The target was a DUF1922 domain-containing protein from a Euryarchaeota archaeon. Its site combined a region of strands and loops with an adjoining helix, and offered both nonpolar and charged side chains. The binder was a 67-residue helical miniprotein that faced this site with its second and third helices.

Target sequence: MYGVLICSRCGTVQGVDLSHARVDCVRCWTKIKVSRAKIYFSTDSPQELAIAVRRLAERERGQETPFIISKGTAVRGGDVGNLEAIEATIAELEGEKGQLTYMDLSSALGLTGATLDKMICRLLAAGIIYETGPGTYRVV

Starting binder: SMYKMMRRLMKMLRKLLIKYAPKKEAEKSLKKFDKKFNKYMKKGDEKKIKWLLFQMSTAIEWFKLNQ

Folding the sequences together gives this model.
Amino acid sequence: MYGVLICSRCGTVQGVDLSHARVDCVRCWTKIKVSRAKIYFSTDSPQELAIAVRRLAERERGQETPFIISKGTAVRGGDVGNLEAIEATIAELEGEKGQLTYMDLSSALGLTGATLDKMICRLLAAGIIYETGPGTYRVV
Amino acid sequence: SMYKMMRRLMKMLRKLLIKYAPKKEAEKSLKKFDKKFNKYMKKGDEKKIKWLLFQMSTAIEWFKLNQ
């Protein structure tokens, strides 16, 4: 099982073997406690890992990239930098309201119509939210 | 052979690391990656060699992006 993390010291995005308690940052060589690190994506597939590392790295340096989709098998891996910021916003709102409606997501994200529908589909496919009823969502 | 290809890849990755990383960072990283590469080549641990090359490629990509 592999994961993607961001080094808190230098910001480098890298893959990690999740069975290890600590790993070295590939750039600055600081020790990273895996149990304390945010894991943005996890997979058993080295190919999905390589794609996710590249996509999150491109997001972190300010390049906008499409949502990572790999035949539905990278659903947990949809947590790239852009979606991370969205997840944080949604999670804070869910903490206040207990659950989220379609209109709550519309207001929080500043999106409507087809654009909002696409974003909700991305969040569902990424495994960031799940549907609890018609137009009703919670954070995973 | 597989290990001959891995040595060729490692040589290429060393050159790229030297090209894109600041001199002091390149020297530090080369020491760390070379030590692990030699260790895993002696053991014949193909999986760890592949992982190491991937991690080295990750570092190189970050240095390229920060040019």

On the target, the strands and loops included Val26, Arg27 and Trp29, and the helix contributed residues from Leu49 to Arg61. All structures and outcomes here were predicted in silico from a model's assessment of the interface, and none was measured. Every edit was made in the binder, and each candidate was compared with the parent sequence, the best design up to that point.

## Candidate 1: K32A

K32A was predicted to weaken binding. Lys32, in the binder's second helix, had rested against the target's Trp29. Alanine still touched the ring, but the binder shifted and its Phe54 lost contact with target Val53. A methyl group probably covered less of the indole than the long hydrocarbon stem of lysine had.

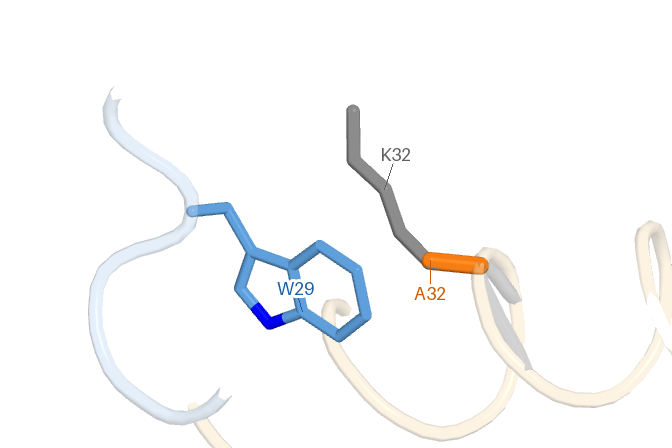
K32A beside target Trp29, with the old side chain in gray, the new one in orange and target residues in blue. Each close-up shows one of several predicted models, with close polar atoms joined by dashes; the text goes by what most predictions agree on, which may be fewer bonds.

## Candidate 2: F63M

F63M was predicted to be harmless. Phe63, in the binder's third helix, had lain against target Arg27, whereas methionine only grazed it. The aromatic contact apparently contributed little, and with no gain the parent sequence was kept.

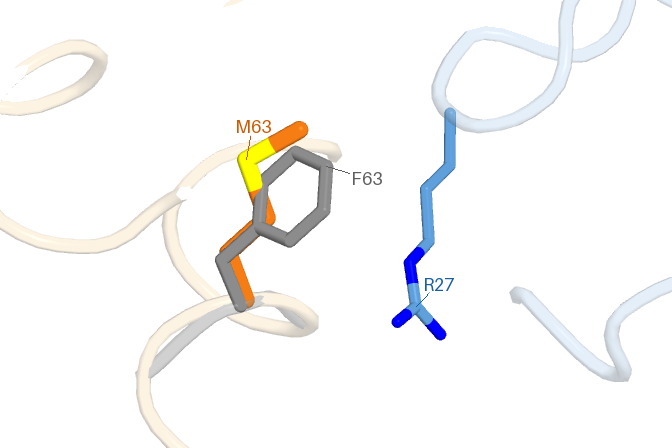
F63M and target Arg27.

## Candidate 3: K28G

Predicted affinity was essentially unchanged by K28G, which was not carried forward. Removing this second-helix side chain ended its contact with target Trp29, and the binder settled into a different position. Although binder Lys28 and Lys32 had touched the same ring, Lys28 seemed the more dispensable.

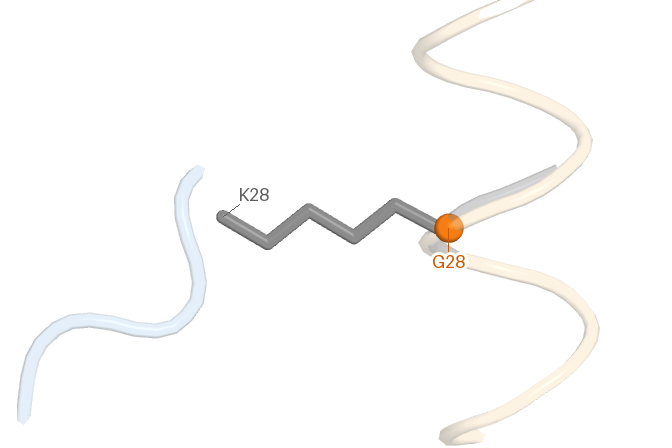
K28G, with no target residue near enough to be drawn.

## Candidate 4: K36R

K36R was predicted to be tolerated, though it offered no advantage and was set aside. Binder Lys36, in the second helix, had formed a salt bridge with target Asp24. Arginine kept it despite a shift in pose, as suited an exchange between two long, positively charged side chains.

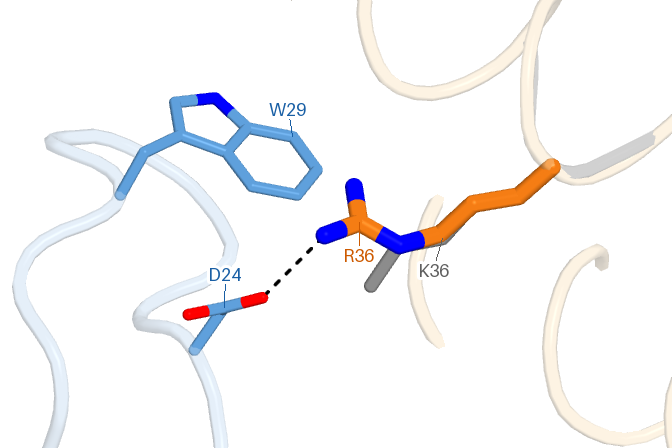
K36R with target Asp24 and Trp29.

## Candidate 5: Q55F

The modelled interface deteriorated with Q55F. Gln55, in the binder's third helix, had packed against target Val26 and hydrogen-bonded to the backbone of target Gly15. Phenylalanine kept only the packing, and the binder moved, bringing its first helix against target Tyr130. A rigid ring may have fitted poorly where a slimmer, polar side chain had lain along the strand.

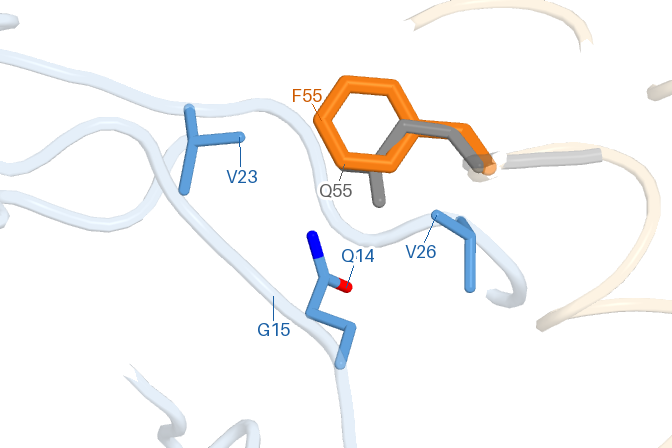
Q55F among target Gln14, Gly15, Val23 and Val26.

## Candidate 6: K32S

K32S was predicted to be harmful. Like alanine, serine at binder position 32 stayed in touch with target Trp29, while the pose changed and binder Phe54 parted from target Val53. Two short replacements with similar effects suggested that the ring was better served by a long side chain.

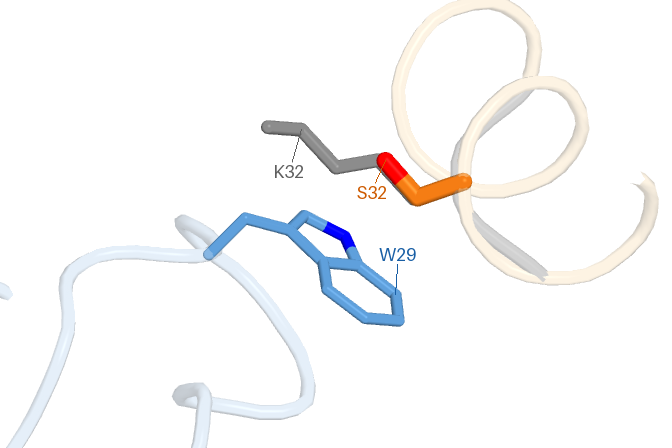
K32S next to target Trp29.

## Candidate 7: K28E+A59E

K28E+A59E was predicted to be severely damaging. Binder Lys28 had touched target Trp29, and Ala59, in the third helix, had sat against target Val26. The candidate could not be placed reliably on the target, so its contacts were uncertain. Crowding a charged glutamate against valine was one plausible cause, but the two edits could not be separated.

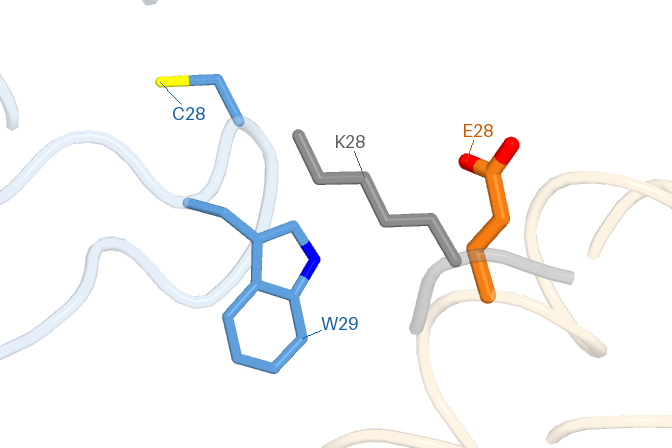
K28E with target Cys28 and Trp29.

## Candidate 8: L9E+F33Y

Predicted affinity increased with L9E+F33Y, and this candidate became the parent sequence. Position 9, in the binder's first helix, made no lasting target contact as either leucine or glutamate. In the second helix, Phe33 had packed against target Trp29. Tyrosine preserved that contact and added a hydrogen bond to the backbone of target Val26.

A hydroxyl that reached a backbone partner without sacrificing ring packing offered a plausible explanation, although neither edit was tested alone. The binder also shifted: its Leu65 reached target Ala57, its Phe54 left target Val53, and its Gln55 lost the hydrogen bond to target Gly15.

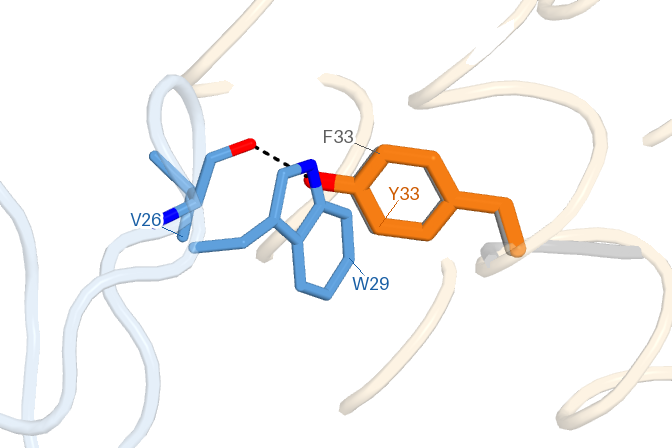
F33Y with target Val26 and Trp29.

## Candidate 9: T58V

T58V was predicted to weaken binding. Thr58, in the binder's third helix, had nestled against target Gln14 and Val26. Valine kept Gln14 but exchanged Val26 for Val53, and the shifted binder lost the salt bridge from its Glu61 to target Arg54. Since threonine and valine are nearly the same shape, the hydroxyl may have helped to seat this helix, though no hydrogen bond from it was identified.

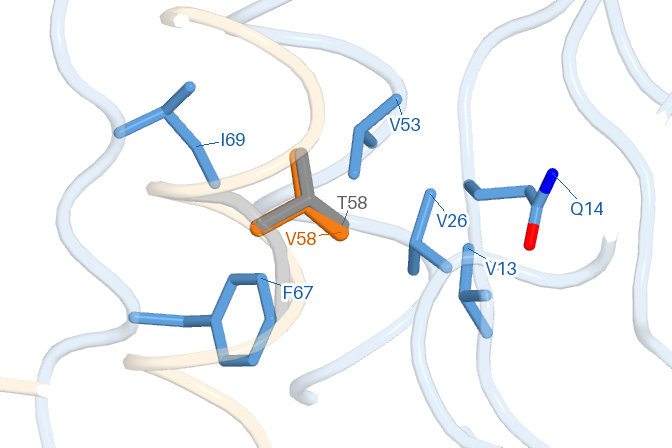
T58V surrounded by target residues including Gln14, Val26 and Val53.

## Candidate 10: S29V+N66D

The modelled interface deteriorated sharply with S29V+N66D. Binder Ser29, in the second helix, had hydrogen-bonded to target Trp29, whereas valine merely brushed Val26, Arg27 and Trp29. Near the binder's C terminus, Asn66 had hydrogen-bonded to target Arg61, and aspartate formed salt bridges with both Arg27 and Arg61. Losing the small polar serine may have outweighed those charge pairs, but the cost could not be assigned to either edit.

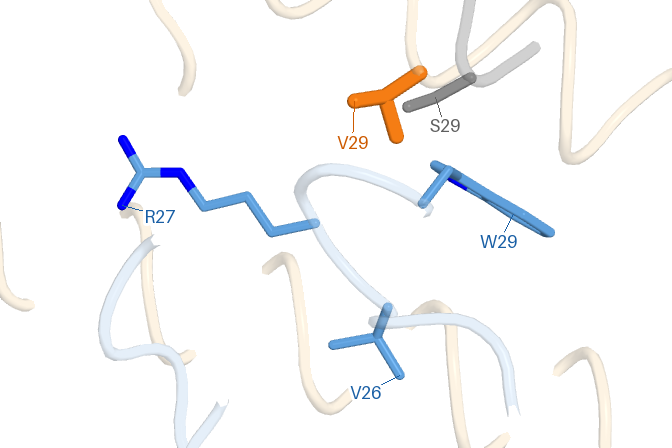
S29V near target Val26, Arg27 and Trp29.

## Candidate 11: T58A

Predicted affinity decreased steeply with T58A. Without the threonine that had packed against target Gln14 and Val26, the binder had no dependable modelled position. Alanine lacks both the hydroxyl and the branched shape, and it fared worse than valine, suggesting that both features mattered here.

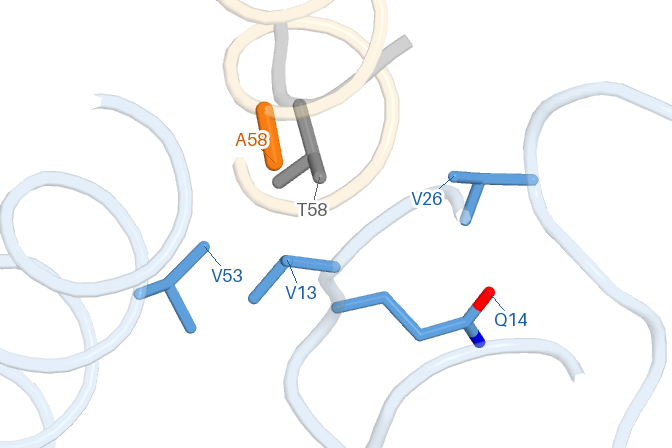
T58A with target Val13, Gln14, Val26 and Val53.

## Candidate 12: K28D

K28D was predicted to be harmful. In this parent sequence, binder Lys28 only skimmed target Cys28 and Trp29. Aspartate made no persistent contact, and binder Leu65 lost its packing against target Arg61. Because glycine had been tolerated earlier, the introduced negative charge was a likelier cause than the missing lysine, though no repulsive partner was evident.

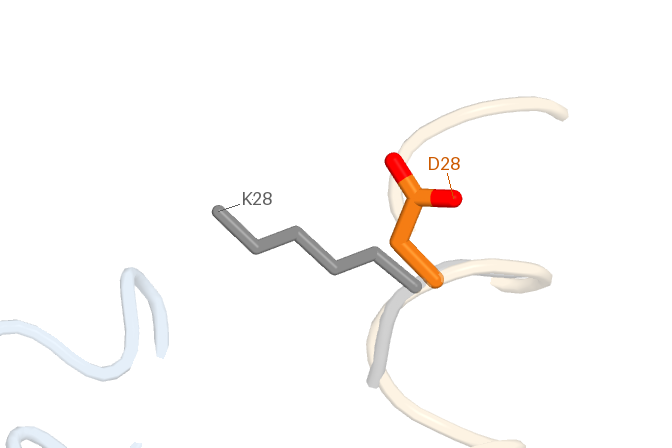
K28D, with no target residue within drawing distance.

## Candidate 13: E25N+K64N

E25N+K64N was predicted to weaken binding greatly. Binder Glu25, in the second helix, had formed a salt bridge with target Arg27, which neutral asparagine did not maintain. In the third helix, Lys64 had had no regular partner, while its replacement touched target Ala114. The binder moved, its first helix meeting target Cys121, Ala125 and Ala126. Leaving Arg27 without its acidic partner may have been costly, but that edit was not isolated.

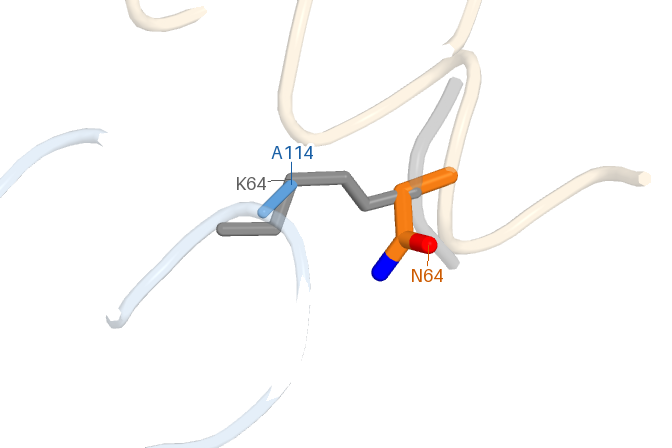
K64N beside target Ala114.

## Candidate 14: F63D

F63D was predicted to be highly advantageous and was adopted into the parent sequence. Phenylalanine had simply packed against target Arg27, whereas aspartate both packed against it and formed a salt bridge. Binder Ser29 also gained a hydrogen bond to the Arg27 backbone, and binder Ala59 came into contact with the same residue.

The gain came despite the loss of the salt bridge between binder Lys36 and target Asp24. As exchanging phenylalanine for methionine had made little difference, complementary charge appeared to matter more than nonpolar bulk at this position.

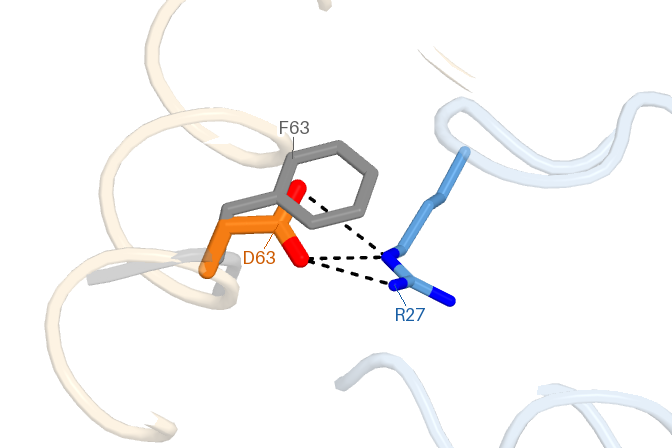
F63D facing target Arg27.

## Candidate 15: K32M

K32M was predicted to be tolerated, without displacing the parent sequence. Methionine packed against target Trp29 as lysine had, although some peripheral contacts disappeared. Set beside the alanine and serine candidates, this implied that binder position 32 depended on length and packing surface more than on positive charge.

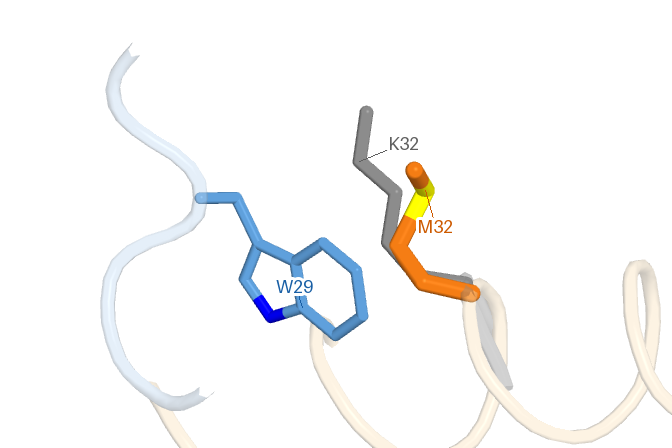
K32M against target Trp29.

## Candidate 16: W51V

W51V was predicted to be very damaging. Trp51, in the binder's third helix, had spanned target Tyr2, Gly15, Val16, Leu49 and Pro134. With valine, the arrangement of the two proteins became uncertain. The broad indole had probably served as an anchor across strands and helix, a role that a small branched side chain could not fill.

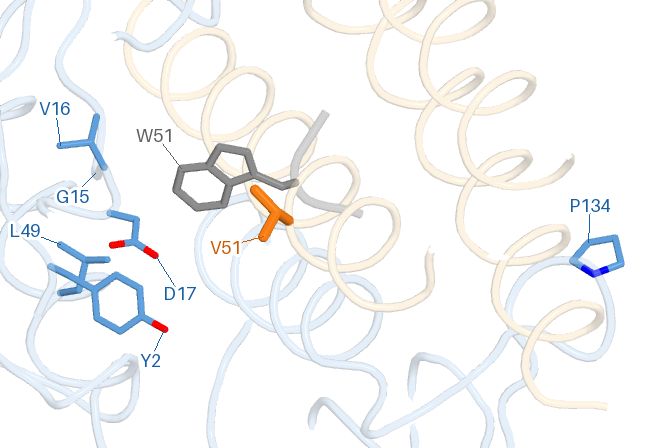
W51V among target residues including Tyr2, Gly15, Val16, Leu49 and Pro134.

## Candidate 17: A59P

Predicted affinity decreased drastically with A59P. Binder Ala59 had fitted against target Val26 and Arg27, and the proline candidate yielded no trustworthy pose. Proline lacks the backbone NH needed for helical hydrogen bonding, so it probably distorted the helix that carried much of the interface.

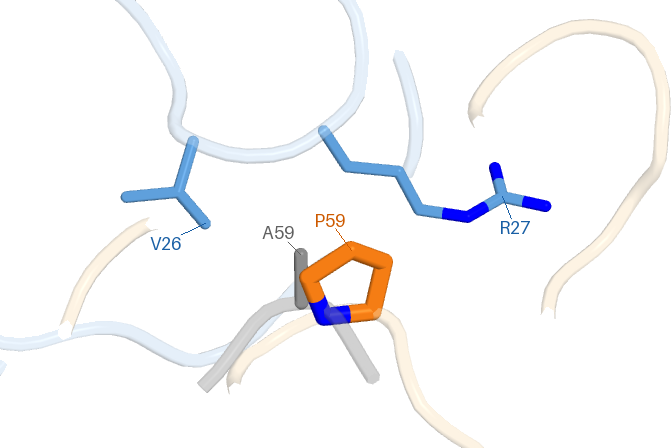
A59P with target Val26 and Arg27, the candidate laid onto the earlier pose.

## Candidate 18: E61L

The modelled interface improved with E61L, which was carried forward. Binder Glu61, in the third helix, had made a salt bridge with target Arg54 and a hydrogen bond to target Gln99. Leucine gave up both and packed against Arg54 instead.

Arginine has a hydrocarbon stem that can suit a nonpolar neighbour, and exposed salt bridges often contribute little. However, the pose also shifted, moving binder Arg8 away from the like charge of target Arg138 and ending other first-helix contacts, so the benefit may not have been purely local.

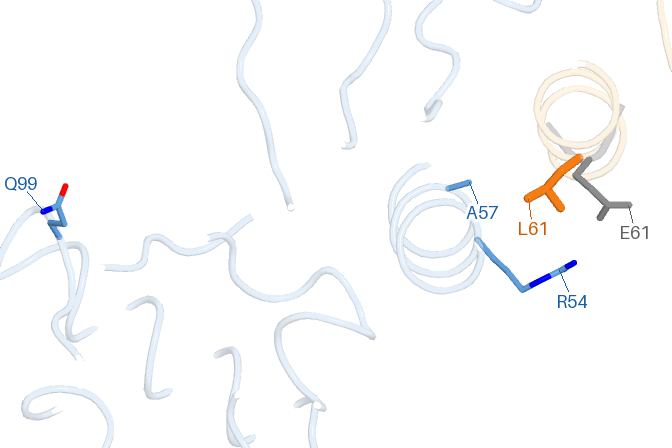
E61L with target Arg54, Ala57 and Gln99.

## Candidate 19: Q55Y

Q55Y was predicted to be harmful. Tyrosine touched target Val26 as glutamine had, but binder Trp51 lost target Gly15 and Val16, and binder Ala59 lost target Arg27. A new hydrogen bond from binder Trp62 to target Thr12 did not compensate. Both aromatic replacements had now lowered predicted affinity, here with no Gly15 hydrogen bond to lose, which pointed to ring bulk as the likely problem.

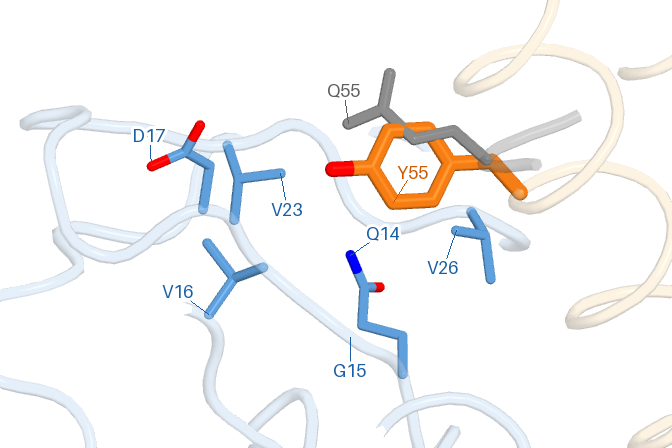
Q55Y among target residues including Gly15, Val16 and Val26.

## The resulting design

The best design was candidate 18, which carried L9E+F33Y+F63D+E61L. It was predicted to bind far more strongly than the starting binder, and its interface was modelled with confidence.

Final binder: SMYKMMRREMKMLRKLLIKYAPKKEAEKSLKKYDKKFNKYMKKGDEKKIKWLLFQMSTAILWDKLNQ

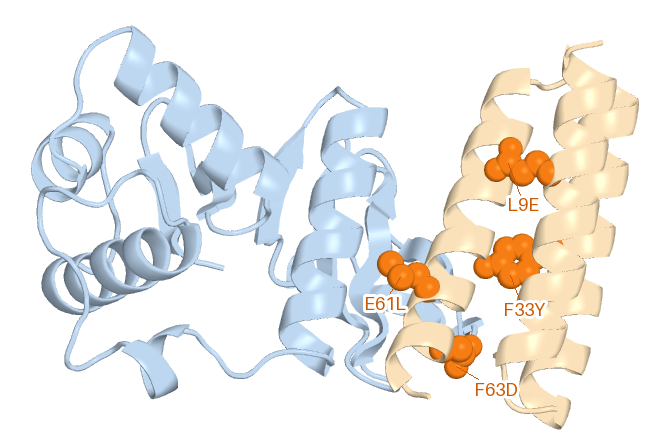
The final complex, with the target in pale blue, the binder in pale orange and the side chains that differ from the start as orange spheres.

## What the predictions favored

The binder's third helix carried most of the interface. The predictions favored a large aromatic at position 51, across target Tyr2, Gly15, Val16 and Leu49, and threonine at 58, against target Gln14 and Val26. They preferred glutamine to an aromatic at 55, and alanine to proline at 59. Binder Phe54, Trp62 and Leu65 also packed against the target, but were never varied.

The two target arginines probed by single edits were best matched in different ways. Arg27 favored an acidic partner at binder position 63, while Arg54 favored leucine over glutamate at 61.

From the second helix, target Trp29 was best covered by a long side chain at binder position 32, either lysine or methionine. Ser29 and Tyr33 added hydrogen bonds, although the evidence for each came from paired edits. Positions 28 and 36 allowed some variation. The predictions argued against shrinking positions 32, 51 or 58, and against placing valine at 58, an aromatic ring at 55, proline at 59 or aspartate at 28.